The target is a bacterial alpha/beta hydrolase family protein, or possibly one domain of it.

Target sequence: MLAYDMRNFGHSGAANGGVFTVGRYESRDVIGSLNYVRSRADTRDMTIGLFSRCVGCNATMFAMTRRPEAFEGVRCMASPQPLSSGVALQRALERFGLPAHYIDDLNERIRLQTSFTIDEFSPVPWAKSVTIPTFLYQVRDDLYTRPSDIQAMHDNIPATEKELHWIEGTTRRWDGYTYFQREPAQILKWFGRFMA

Starting nanobody sequence: QVQLQESGGGLVQAGGSLRLSCAASGTPISPFIMGWYRQAPGKERELVAGIGLNGRTRYADSVKSRFTISRDNAKNTVYLQMNSLKPEDTAVYYCAALDFFDGFKEYWGQGTQVTVSS

All structures and binding effects here are model predictions, and experiments might show something different.

With I33->V + N54->R in the binder, affinity for the target will probably stay put. V33 keeps the contact with target Y102 and adds target L98, while R54 replaces a hydrogen bond to target E108 with a salt bridge. These contacts bring no net benefit, so the starting design remains the current lead.

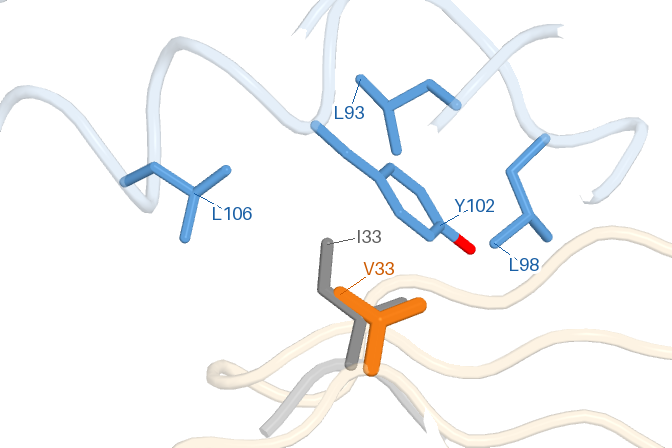
I33->V near target L98 and Y102, with the old side chain gray, the new one orange and target residues blue. Throughout, dashed lines are the polar contacts of just the one model drawn; the text goes by what most predictions agree on, which may be fewer bonds.

Swap in R56->K + F101->R and the mutant is predicted to bind much like the current lead. K56 preserves the salt bridge to target D105 and the backbone hydrogen bond to target Y102, but lets go of target H101. Binder residue 101 leaves target F20 and R109 for G18. Neither swap is kept.

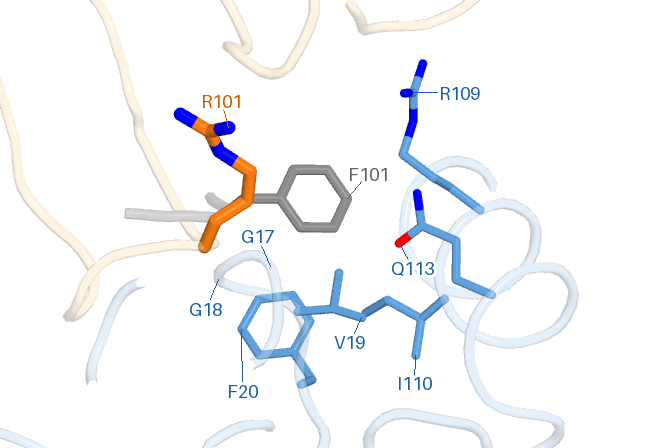
F101->R with target G18, F20 and R109.

The binder with F100->L + F104->P is expected to outbind the current lead, and replaces it. L100 still rests on target L89 and L106, though no longer on F20. P104 covers the same target residues as the phenylalanine: A88, L89, A92 and Y144. Smaller nonpolar residues may fit this largely helical surface better, and proline may stiffen CDR3, but neither swap can be credited alone.

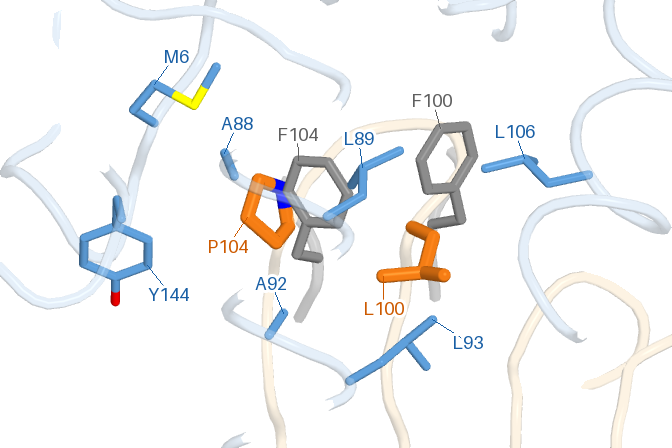
F100->L + F104->P with target A88, L89, A92, L106 and Y144.

Modelling F101->V + E106->P suggests essentially unchanged binding, so the current lead stays. Binder F101 lies against target L106, R109 and I110, whereas valine only grazes the surface. Binder P106 keeps the contact with target F96 but lacks glutamate's salt bridge to target R95. The contacts do not explain why these losses are tolerated.

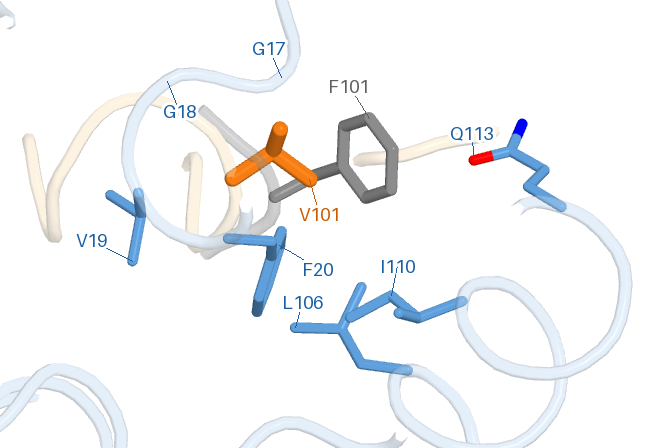
F101->V with target F20, L106 and I110.

R56->K + T57->W is a predicted loss for binding and is dropped. K56 again holds target D105 and gives up H101, while W57, like the threonine, hardly reaches target Y102. Binder L53 and F101 lose their respective contacts with target L106 and I110. Since lysine is tolerated in the earlier pairing, the bulky tryptophan is a plausible cause, though the backgrounds differ.

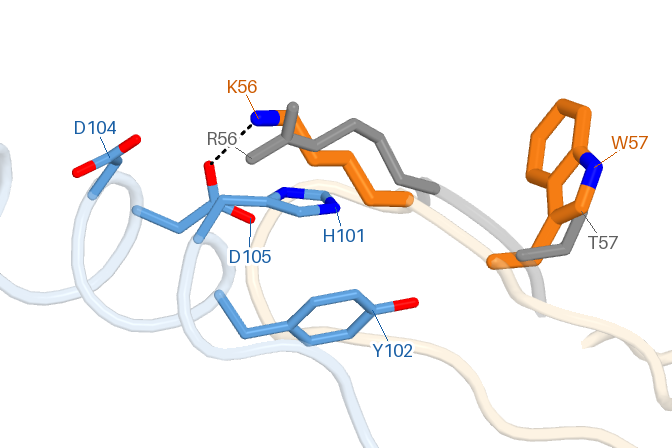
R56->K + T57->W with target H101, Y102 and D105.

With L53->E in place, the target is expected to be engaged less well than by the current lead. The leucine's contact with target L106 disappears, and glutamate merely brushes target R109 without forming a salt bridge. Binder N54 also stops packing against target D105. The site seems to prefer a nonpolar side chain, and L53 stays.

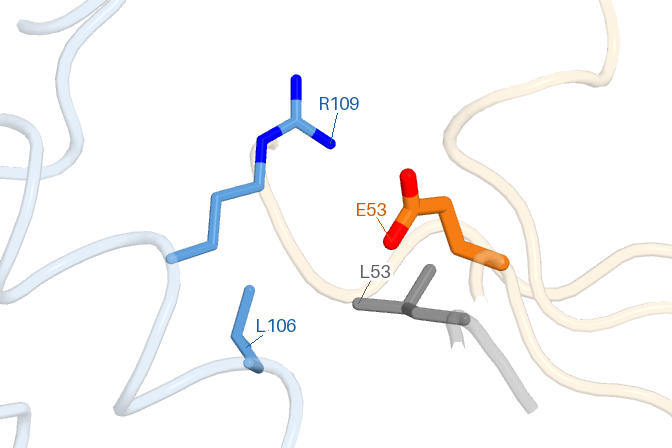
L53->E with target L106 and R109.

In the event of R56->L, affinity will probably decrease. Leucine packs against target Y102 and keeps the backbone hydrogen bond there, but loses arginine's bonds to target H101 and D105. Alongside the lysine mutants, this suggests that a positive charge facing D105 is useful. Arginine is retained.

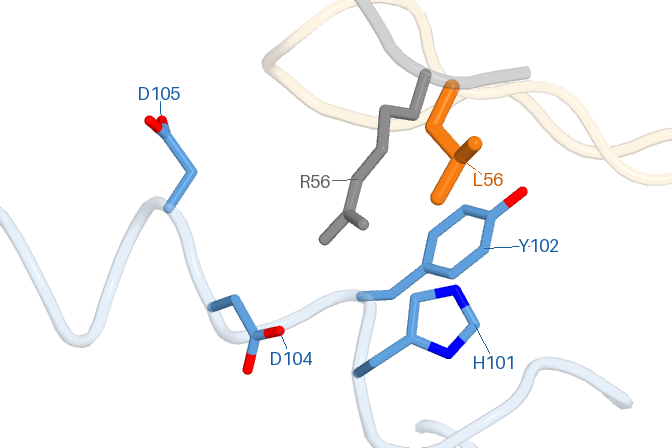
R56->L with target H101, Y102 and D105.

Swap in I33->V alone and the result is a stronger predicted binder, which becomes the current lead. Valine sits against target Y102 just as isoleucine does. Binder S30 gains a backbone hydrogen bond to target R109, which binder F101 releases. The shorter side chain may let CDR1 settle more favorably, a benefit perhaps masked in the first mutant by N54->R or the different CDR3.

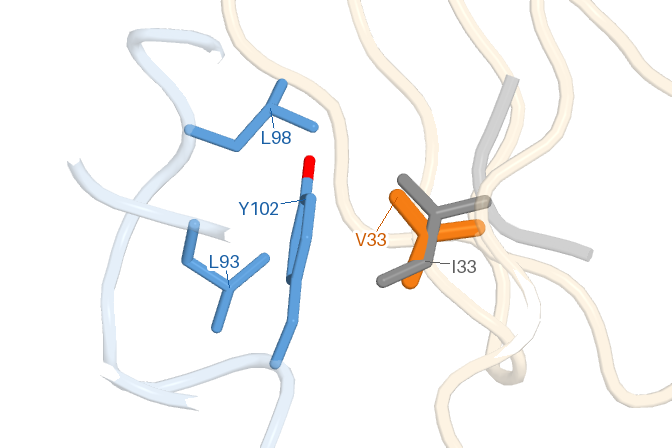
I33->V with target L93, L98 and Y102.

The binder with G50->R + I51->K is predicted to fall far short of the current lead and is discarded. Before the swaps, G50 makes a backbone hydrogen bond to target Y102, which I51 only skims. The mutant cannot be placed reliably, so its contacts are unknown. Arginine may crowd the tyrosine, or lysine may disturb the nanobody's core.

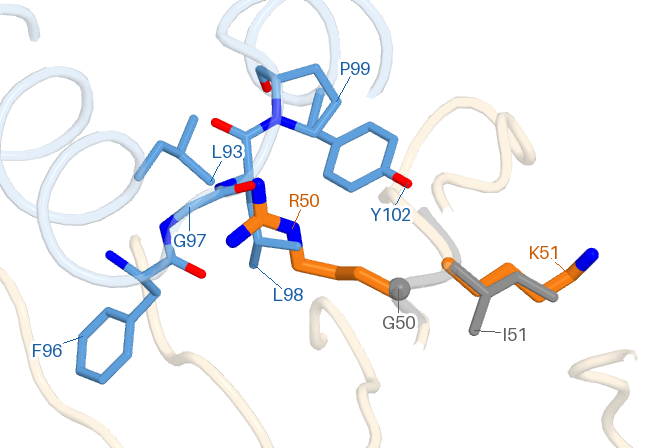
G50->R + I51->K laid onto the earlier design's pose, with target L98, P99 and Y102.

Modelling G52->V + K105->Q suggests much poorer binding, and neither swap is kept. V52 presses on target Y102 where glycine scarcely touches, and the binder shifts, breaking the contacts its V33 and G50 make with that tyrosine. Binder residue 105 has no stable contact in either form, so crowding at 52 is the likelier explanation.

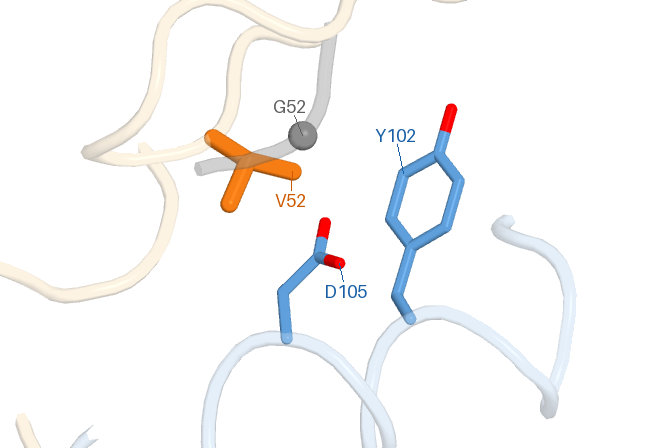
G52->V with target Y102 and D105.

D102->L + G103->W is a computed gain for binding, and this mutant becomes the current lead. Neither original residue holds a steady contact. Now L102 nestles against target F20, V22, I110 and F121, with a backbone hydrogen bond to target S85, while W103 covers target L83, A88 and Y144. Together they appear to bury more nonpolar surface, though their separate shares are unknown.

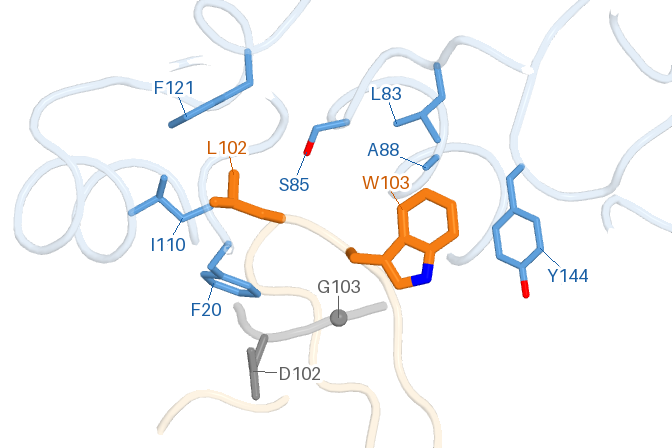
D102->L + G103->W with target F20, L83, I110 and Y144, the old binder laid onto the new pose.

With R58->N + L102->T in place, predicted engagement of the target weakens, and the current lead stands. N58 keeps the contact with target P99 and adds hydrogen bonds to target Y102. Binder T102, however, abandons the leucine's hydrophobic cluster and only brushes target G18 and V19. The lost packing plausibly outweighs the new bonds.

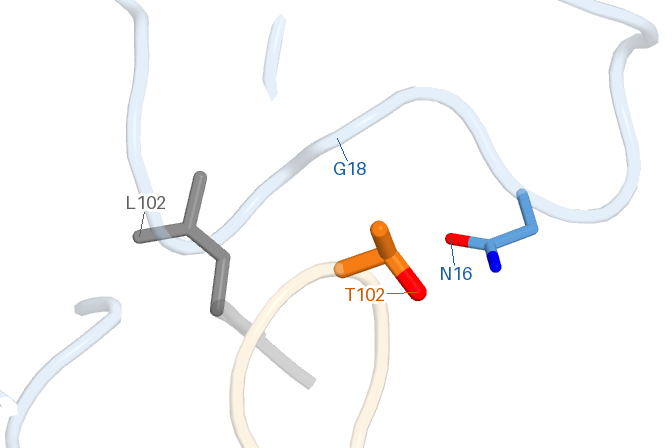
L102->T with target N16 and G18, the old binder laid onto the new pose.

Given V33->S + F101->Y, affinity will probably fall sharply, so both are set aside. Binder Y101 meets target I110 and Q113 as phenylalanine does. S33, by contrast, nearly loses touch with target Y102, and binder G50 loses its hydrogen bond there. That points toward the small polar serine, although the pairing cannot prove it.

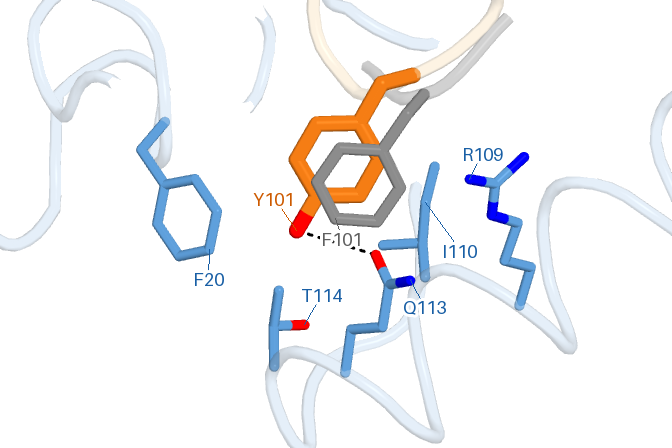
F101->Y with target R109, I110 and Q113.

Swap in R58->N + F101->L and the binder ends up weaker in the prediction, leaving the current lead in place. N58 again bonds to target Y102, while L101 loses target Q113 and barely reaches I110. Reduced packing could be responsible, but valine is tolerated at 101 in an earlier background, and both N58 mutants lose a hydrogen bond from binder R56 to target H101. Either swap may contribute.

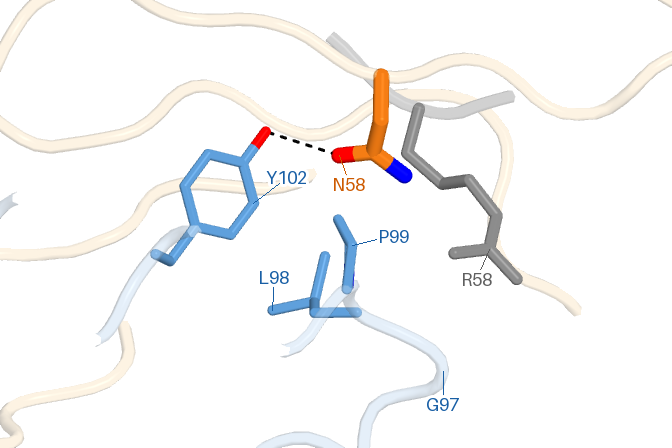
R58->N with target P99 and Y102.

The binder with R58->K is expected to match the current lead and is not adopted. Lysine lies against target P99 as arginine does, suggesting that either long side chain serves. Binder L102 loses its contact with target F20 at no evident cost.

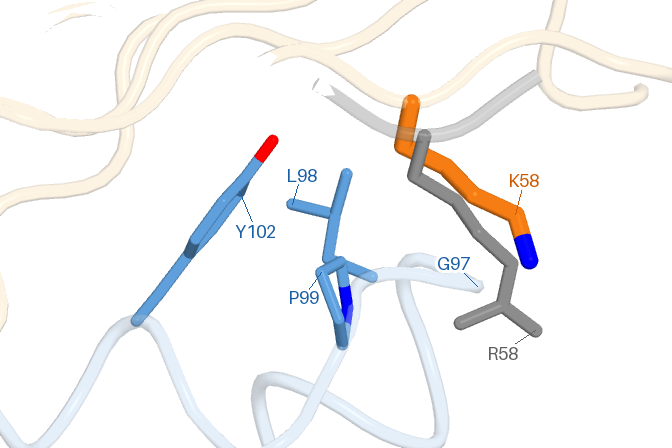
R58->K with target L98, P99 and Y102.

Modelling F101->S suggests poorer binding, so phenylalanine stays. Serine makes no lasting contact where the ring meets target I110 and Q113, and binder P31 and L53 come away from target R109 and L106, respectively. In this version of CDR3, the ring seems to support neighboring contacts as well as its own.

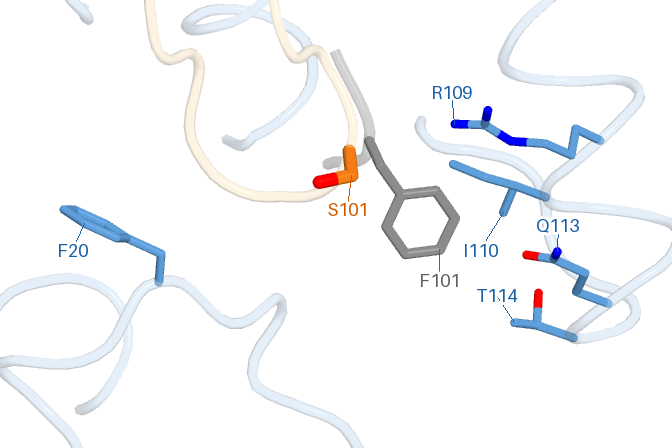
F101->S with target R109, I110 and Q113.

The best design carries I33->V + F100->L + D102->L + G103->W + F104->P. It is predicted to bind far better than the start, with moderate confidence in the modelled interface.

Final sequence: QVQLQESGGGLVQAGGSLRLSCAASGTPISPFVMGWYRQAPGKERELVAGIGLNGRTRYADSVKSRFTISRDNAKNTVYLQMNSLKPEDTAVYYCAALDLFLWPKEYWGQGTQVTVSS

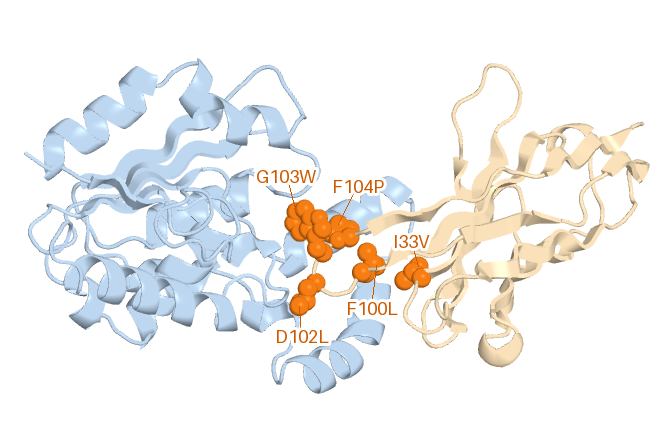
The final complex, with the target pale blue, the binder pale orange and side chains that differ from the start as orange spheres.

The predictions favor a broad hydrophobic CDR3: L100 against target L89, L93 and L106, L102 among target F20, V22, I110 and F121, and W103 and P104 over target A88 and Y144. With that loop in place, they also favor phenylalanine at binder 101, facing target I110 and Q113.

The other anchor appears to be target Y102. Around it, the predictions favor a compact nonpolar valine at binder 33 and glycines at 50 and 52, with binder R56 reaching target H101 and D105, and binder L53 on target L106. Arginine or lysine suits binder 58. Framework residues Y37, L47 and W108 cover target F96 to L98, but remain untested.

The clearest things to avoid in the binder are glutamate at 53, leucine at 56 and serine at 101, each a predicted loss alone. Paired swaps also argue against bulk at 50, 52 or 57, asparagine at 58, and small polar side chains at 33 or 102.